# Fitting a nanobody to ribosomal protein L7

The surface covered by this nanobody lies on the 50S ribosomal protein L7 of Lactobacillus. It consists of a short helix, the loops around it and part of a second helix near the N-terminus.

Target sequence: MHNRKKIINFLGLIQRAGKIVSGTDLVVSSIKTGKVKLVIIASDLSKATRQEIEALAQKKGLPIIDEFSELEISQAIGKTRKVLAVSDLGFSKAIQKKLNEGV

Starting nanobody: QVQLVESGGGLVQAGGSLRLSCAASGINLSTSQAGWYRQAPGKERELVAGIGPSGGMTYYADSVKGRFTISRDNAKNTVYLQMNSLKPEDTAVYYCAAVVSRRRSGQYWGQGTQVTVSS

Predicted structure:
């Protein structure tokens, strides 16, 4: 079982490395311009916003992680946020590996 | 069994201050992620401030940064929101929330306390 705290701490590292875009509008525009490698959405995101982001990410073939609440995501990056995007392929793969290790 | 009880709301003039309290029972807030949400009429609920389990990391929405301070008193199992320089747009019902569990979080909510800021 993977440690939720380990993944949350890793998101903080990625944020400090400048490889996270955050906020619904910025994430949506970043997906459209092809800069995104991974999308992270709050587990408690509204149904309408979730559906919009899922449709866009699916169209672009992007992975989505929805395991974490808004509170957990916000703690990770030090800002109140519901939606994140990882812009670095290496970090994207590392997050997905950590999540799969708990499957 | 888990209860979060907010208090400290009320009517205040713009530029004034209020301190909200969230007393918890059935959970230990010192080991929980906690936060304050608000919801104005006709708007979605928004997270305005949060505090991590260690008590060292706090975070704020841009609209309240510099004016609001979240804090915790572990002896009283209570989380606070100090709200200074209040504006009419801060008018909302304020809710305390806490996340417990390491795997799949149970998120608990208080019933809310009304804050009204008059111009």
């Amino acid at each position: 079982m993977h440690n939720r705290k380990k993944i949350i701490n890793f998101l903080g590292l990625i944020q400090r490395a400048g490889k996270i875009v955050s906020g619904t509008d910025l994430v949506v525009s970043s997906i459209k311009t092809g800069k995104v490698k991974l999308v992270i959405i709050a587990s408690d995101l509204s149904k309408a916003t979730r559906q919009e982001i899922e449709a866009l990410a699916q169209k672009k073939g992007l992975p989505i992680i929805d395991e974490f609440s808004e509170l957990e995501i916000s703690q990770a990056i030090g800002k109140t946020r519901k939606v994140l995007a990882v812009s670095d392929l290496g970090f994207s793969k590392a997050i997905q590996k950590k999540l799969n290790e708990g499957v | 069994q888990v209860q979060l009880v907010e208090s400290g709301g009320g009517l205040v003039q713009a530029g004034g201050s209020l301190r909200l309290s969230c007393a918890a029972s059935g959970i230990n807030l010192s080991t929980s992620q906690a936060g304050w949400y608000r919801q104005a009429p006709g708007k979605e609920r928004e997270l305005v401030a949060g505090i991590g389990p260690s008590g060292g990391m706090t975070y704020y929405a841009d609209s309240v940064k510099g004016r609001f301070t979240i804090s915790r008193d572990n002896a009283k199992n209570t989380v606070y929101l100090q709200m200074n320089s209040l504006k009419p747009e801060d008018t909302a019902v304020y809710y305390c929330a806490a996340v417990v569990s390491r795997r799949r979080s149970g998120q608990y909510w208080g019933q809310g306390t009304q804050v009204t800021v008059s111009s």

Numbering is sequential along each chain, with no antibody scheme applied. The target's short helix presents E70, L71, E72, S74 and Q75, and its N-terminal helix R4, K5 and I8. Its loops supply D44, S46, E67, S69, G78, K79, T80 and K82.

Each variant was made from the working design, meaning the best one so far, and compared with it. All structures and all effects on binding were computed, not measured.

## 1. G35Y and Y59N

Combining G35Y in CDR1 with Y59N in CDR2 made predicted binding weaker. Neither the starting nanobody nor this variant could be placed reliably on the target, so contacts offered no explanation, and the two effects could not be separated. Both substitutions were dropped.

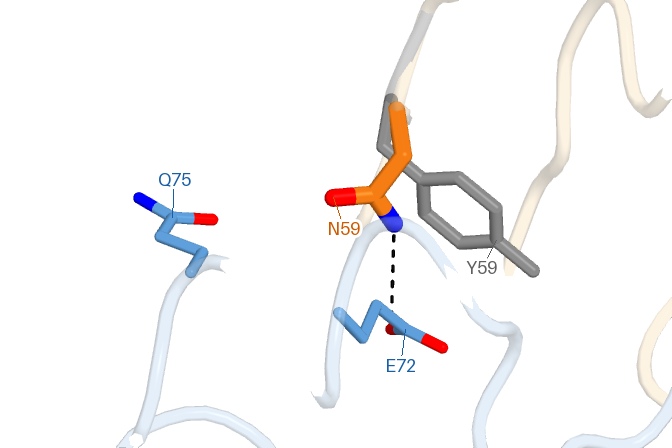
Y59N near target E72 and Q75, with the old binder laid onto the new pose, the old side chain gray, the new one orange and target residues blue. Throughout, dashed lines are the polar contacts of just the one model drawn; the description keeps to bonds found in a majority of the models.

## 2. Q33I

With Q33I in CDR1, computed binding went up sharply. The nanobody now had a well-defined position, with I33 resting against target L71, E72 and Q75. A branched hydrocarbon plausibly suited the leucine and the carbon stems of its polar neighbours. This variant became the working design.

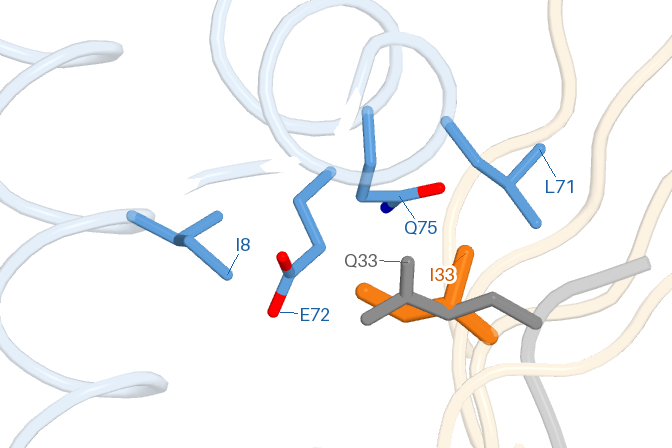
Q33I with target I8, L71, E72 and Q75.

## 3. G52K

The CDR2 substitution G52K came out behind in the prediction and was discarded. The glycine backbone had hydrogen-bonded to target Q75, whereas lysine only leaned against that residue. Binder Y37 also switched its hydrogen bond from target E70 to D44, and binder E44 gained one to target S46, suggesting that making room for lysine disturbed the wider fit.

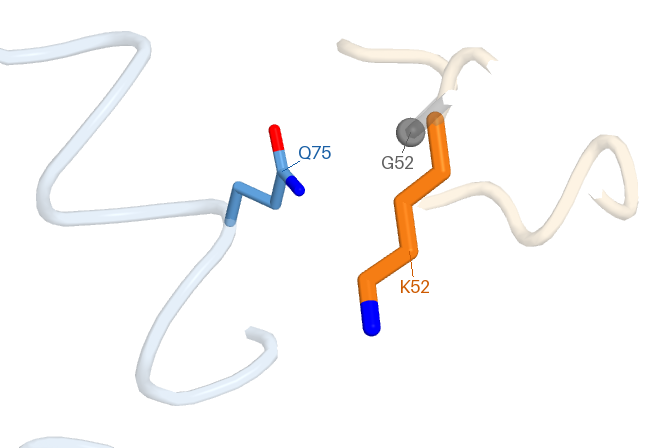
G52K beside target Q75.

## 4. R102E

R102E in CDR3 was predicted to be beneficial. Arginine had grazed target M1, H2 and R4, while glutamate made no lasting contact. The target's N-terminal stretch is rich in basic residues, so the gain may have come from relieving charge repulsion. R102E joined Q33I in the working design.

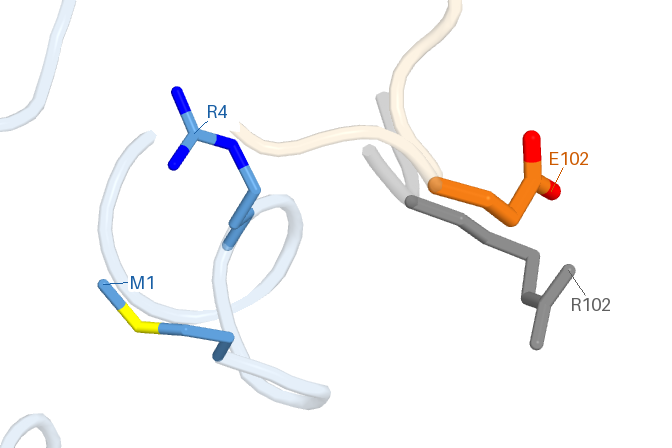
R102E with target M1 and R4.

## 5. V99F

Predicted affinity was far lower with V99F in CDR3. Valine had nestled against target L71 and E72, and with phenylalanine the nanobody lost its reliable placement. The ring was probably too large for the space beside the helix. Valine stayed.

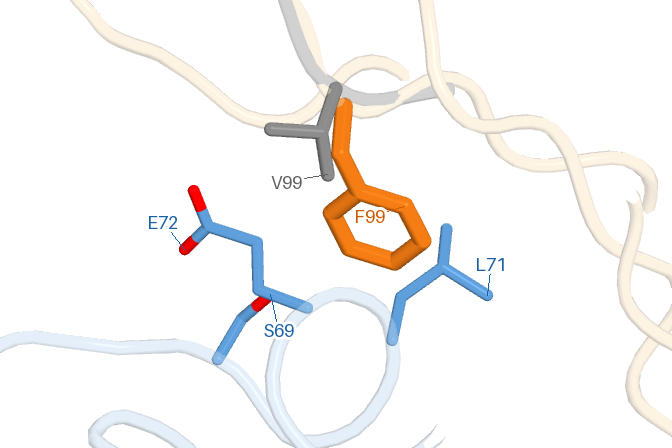
V99F laid onto the earlier design's pose, with target S69, L71 and E72.

## 6. G52F

G52F in CDR2 sent computed binding steeply down and was rejected. Where glycine had offered a backbone hydrogen bond to target Q75, phenylalanine left no dependable model of the complex. A rigid ring may have been even harder to accommodate here than flexible lysine.

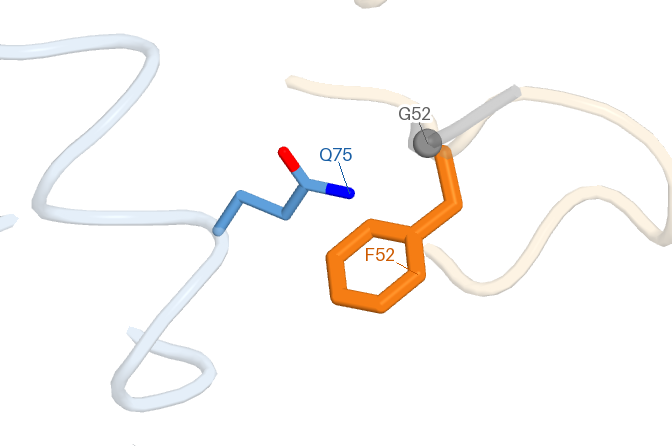
G52F beside target Q75.

## 7. Y59R

After Y59R in CDR2, predicted binding was weaker. Tyrosine had hydrogen-bonded to the backbone of target L71 and lain across S74, Q75, G78, K79 and T80. Arginine bonded to the target's Q75 backbone instead and covered only Q75 and G78.

Elsewhere, binder Y37 changed partners, I33 lost its packing with target E72, and binder G52 lost its hydrogen bond. A slender chain apparently could not replace the broad ring, and tyrosine was retained.

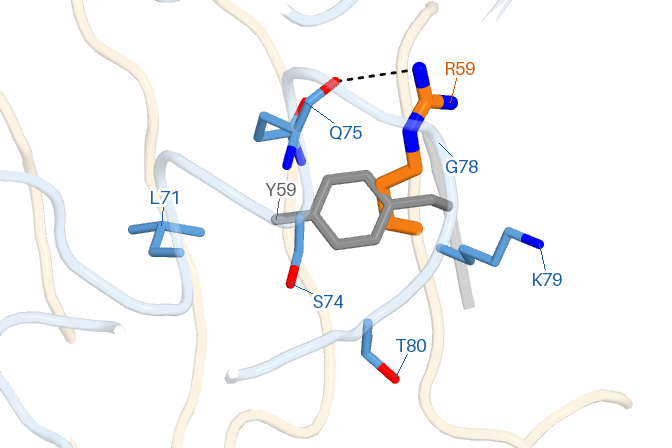
Y59R with target L71, S74, Q75, G78, K79 and T80.

## 8. V99L and Q107Y

The CDR3 pair V99L and Q107Y was predicted to be deleterious. Leucine kept valine's contact with target E72 but lost L71. Glutamine had hydrogen-bonded to target S69, while tyrosine lay against S69 and L71 and bonded to target D44 and the backbone of E70 and L71. Extra hydrogen bonds thus did not ensure a better design, though either substitution could have caused the decline. Neither was kept.

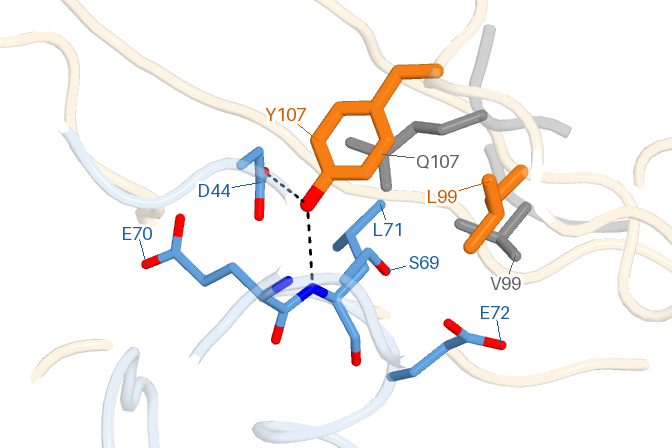
V99L and Q107Y with target D44, S69, E70, L71 and E72.

## 9. G35D

G35D in CDR1 came out far behind in the prediction. Glycine had been just within reach of target L71, and with aspartate the binding position became uncertain. Crowding, perhaps worsened by a charge beside the leucine, was a likely cause. Glycine remained.

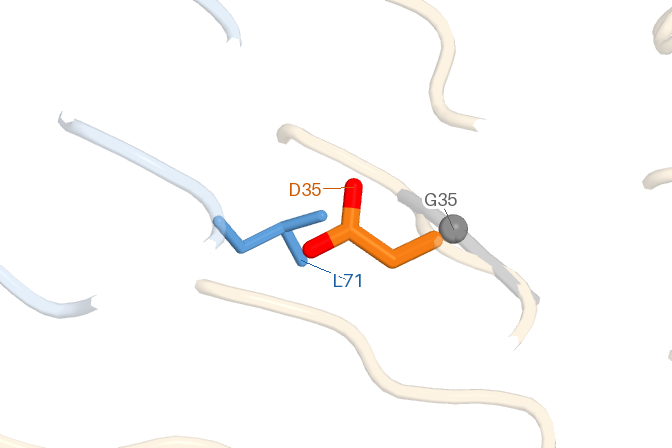
G35D laid onto the earlier design's pose, with target L71.

## 10. I33E

I33E in CDR1 was predicted to be neutral. Glutamate held on to target Q75 but gave up isoleucine's contacts with L71 and E72. Hydrophobic packing therefore seemed an incomplete explanation for the earlier gain from Q33I, and the contacts did not reveal why glutamate served where glutamine had not. The working design kept isoleucine.

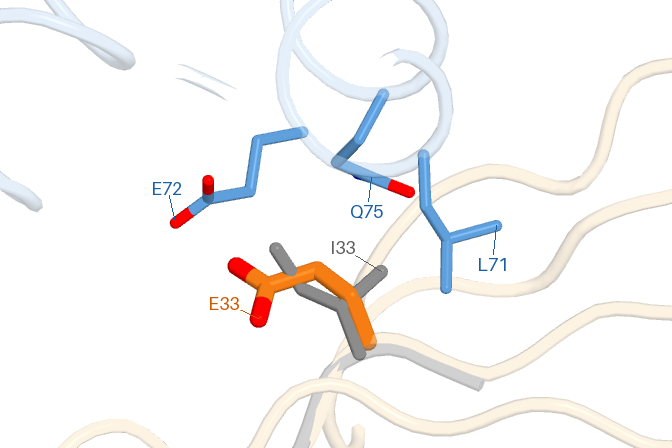
I33E with target L71, E72 and Q75.

## 11. M57S

With M57S in CDR2, computed binding stayed about level. Methionine had rested on target G78, whereas serine only brushed Q75. That contact with the loop appeared dispensable, but the substitution brought no advantage and was not adopted.

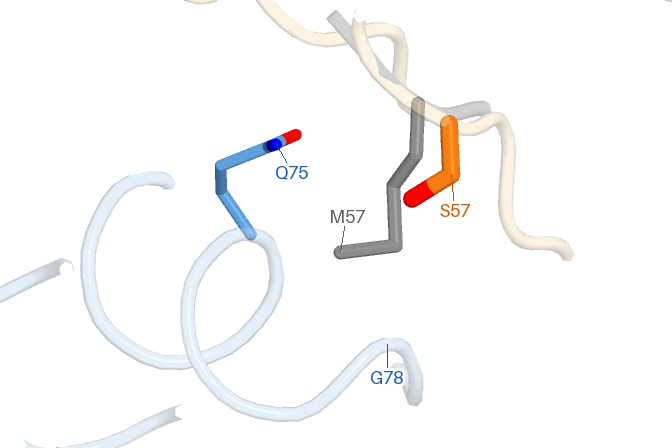
M57S with target Q75 and G78.

## 12. M57N and Q107P

Together, M57N in CDR2 and Q107P in CDR3 gave higher predicted affinity. Asparagine traded methionine's contact with target G78 for a light touch on Q75. Proline gave up glutamine's hydrogen bond to target S69 and only skimmed D44 and S69.

The new interactions came from binder S101, which hydrogen-bonded through its backbone to target R4 and both bonded to and pressed against E72. Proline restricts backbone shape and may have repositioned CDR3, but neither substitution was tested alone. Both entered the working design.

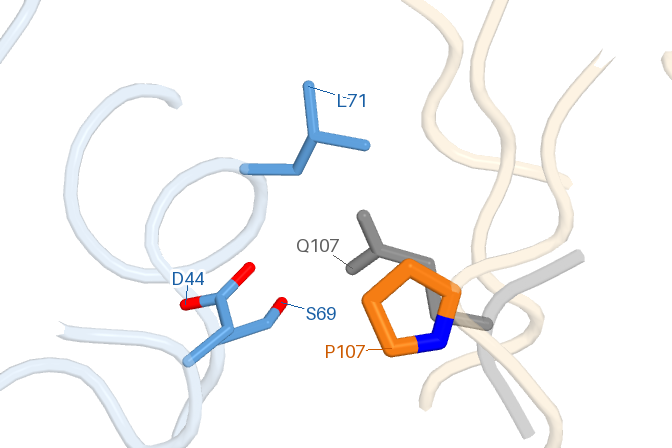
Q107P with target D44, S69 and L71.

## 13. I51H

I51H in CDR2 lowered predicted affinity and was set aside. Isoleucine and histidine each made only marginal contact with target Q75, so the interface did not explain the difference.

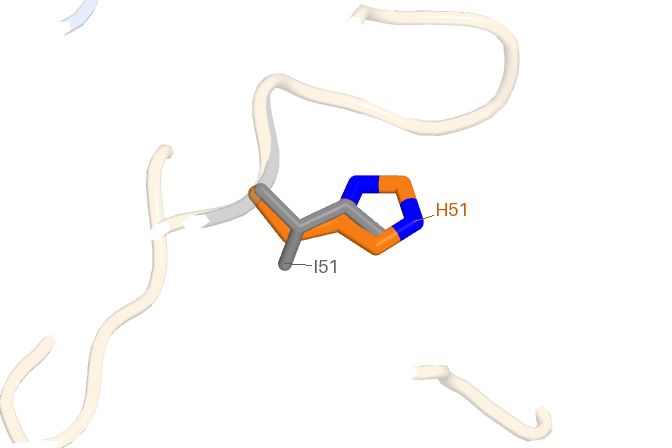
I51H, with no target residue close enough to be drawn.

## 14. Y59D

Predicted binding was much weaker with Y59D in CDR2. Aspartate retained only target S74 and K79 from tyrosine's broad footprint and lost the hydrogen bond to the L71 backbone. The nanobody shifted, and its S101 let go of target E72. As with arginine, removing the ring seemed to unsettle distant parts of the interface. Tyrosine stayed.

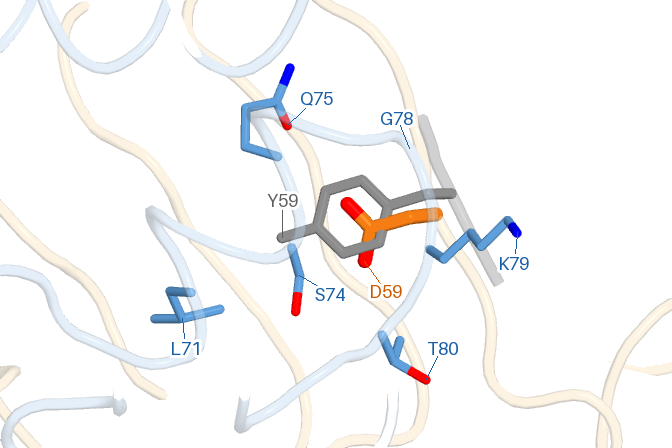
Y59D with target L71, S74, Q75, G78, K79 and T80.

## 15. A34G and G52R

A variant carrying A34G in CDR1 and G52R in CDR2 fell far behind in the prediction and was dropped. Position 34 grazed target L71 before and after. Arginine lay against target Q75 and bonded to its backbone, replacing the bond made by glycine's own backbone. The result fitted the poor record of large side chains at position 52, although A34G may have contributed.

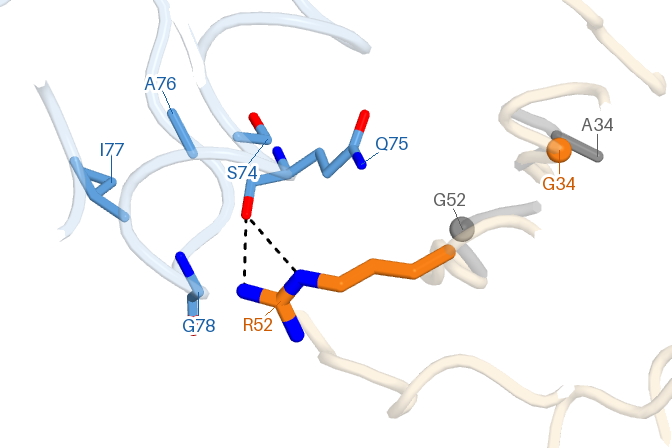
G52R and A34G with target S74, Q75, A76, I77 and G78.

## 16. G35R

G35R in CDR1 was predicted to be strongly deleterious. Glycine's slight contact with target L71 gave way to a complex that could not be modelled with confidence. Since both charges had now fared badly here, a shortage of room or a dislike of buried charge seemed likelier than any particular repulsion. Glycine was kept.

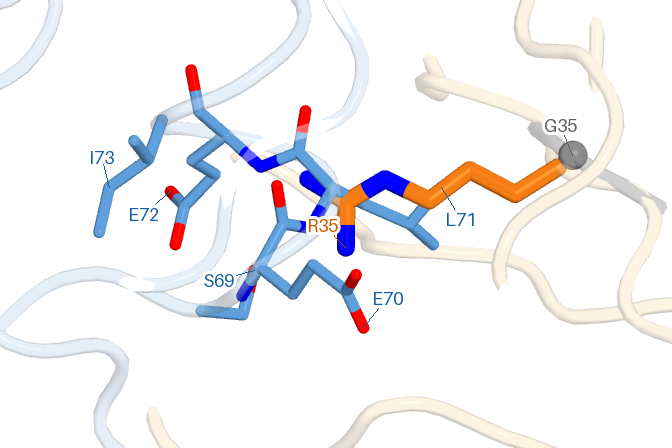
G35R laid onto the earlier design's pose, with target S69, E70, L71, E72 and I73.

## 17. R104M

Computed binding went down with R104M in CDR3. Arginine had formed a salt bridge with target E67 and lain against R4 despite their shared charge. Methionine found no consistent partner, and binder S101 lost its packing with target E72. Arginine's favorable contacts apparently outweighed the repulsion, and it stayed in the working design.

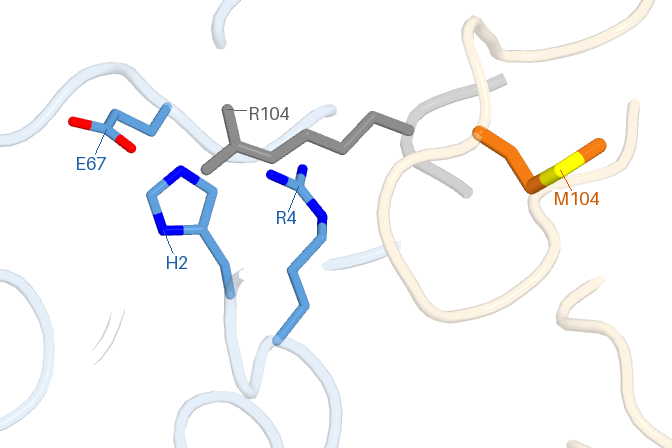
R104M with target H2, R4 and E67.

## 18. I51W

I51W in CDR2 left predicted affinity essentially unchanged and was not carried forward. Like isoleucine, tryptophan scarcely reached target Q75. Binder G52 and Y59 lost their hydrogen bonds to the target, and Y59 its packing with target Q75. The contacts did not show what offset these losses, a reason for caution in calling any one bond essential.

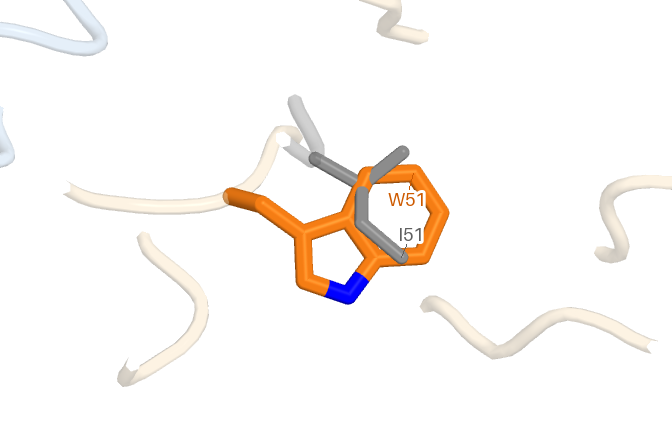
I51W, with no target residue near enough to be shown.

## 19. E102S

E102S in CDR3 led to weaker predicted binding. Glutamate had by now made faint contact with target K5, while serine brushed R4. Neighbouring binder S101 lost its hydrogen bonds to target R4 and E72, along with its packing. Because glutamate outperformed both arginine and serine, its negative charge may have helped hold CDR3 near the basic helix. It was retained.

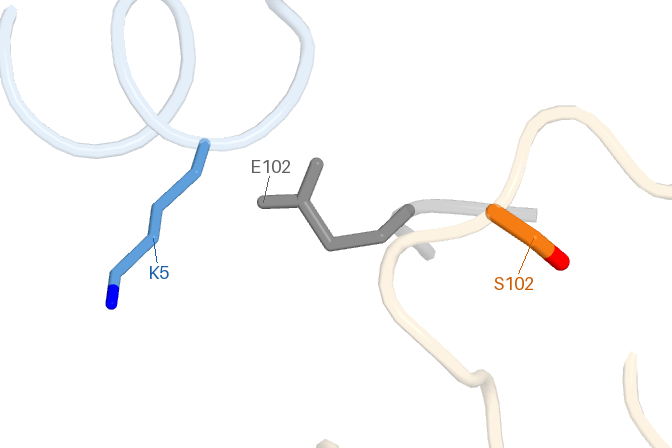
E102S with target K5.

## The resulting design

The best design was variant 12, carrying Q33I, M57N, R102E and Q107P. Its predicted binding was far stronger than that of the starting nanobody, and its interface was modelled with confidence.

Final sequence: QVQLVESGGGLVQAGGSLRLSCAASGINLSTSIAGWYRQAPGKERELVAGIGPSGGNTYYADSVKGRFTISRDNAKNTVYLQMNSLKPEDTAVYYCAAVVSERRSGPYWGQGTQVTVSS

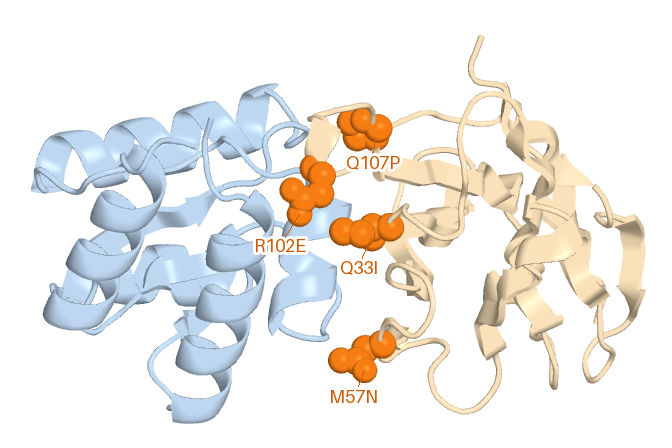
The whole final complex, with the target pale blue, the binder pale orange and side chains that differ from the start as orange spheres.

## What this target wants from a binder

The predictions favored a close fit around the target's short helix. Binder I33 and V99 met target L71 and E72, while binder Y59 spanned the end of the helix and the following loop. Tyrosine was preferred at 59 and compact valine at 99, whereas 33 accepted isoleucine or glutamate. In the framework, Y37 and L47 covered target E70 and L71, and binder E44 formed a salt bridge with target K82, though none of these was varied.

Toward the target's basic N-terminus, the predictions favored a binder with glutamate at 102 and arginine at 104, the latter paired with target E67. Binder S101 linked target R4 and E72 once asparagine at 57 and proline at 107 arrived together.

The predictions argued against replacing the binder's glycines at 35 and 52 with bulky or charged residues, putting phenylalanine at 99 or histidine at 51, exchanging the ring at 59 for a charged side chain, and removing the charges at 102 and 104.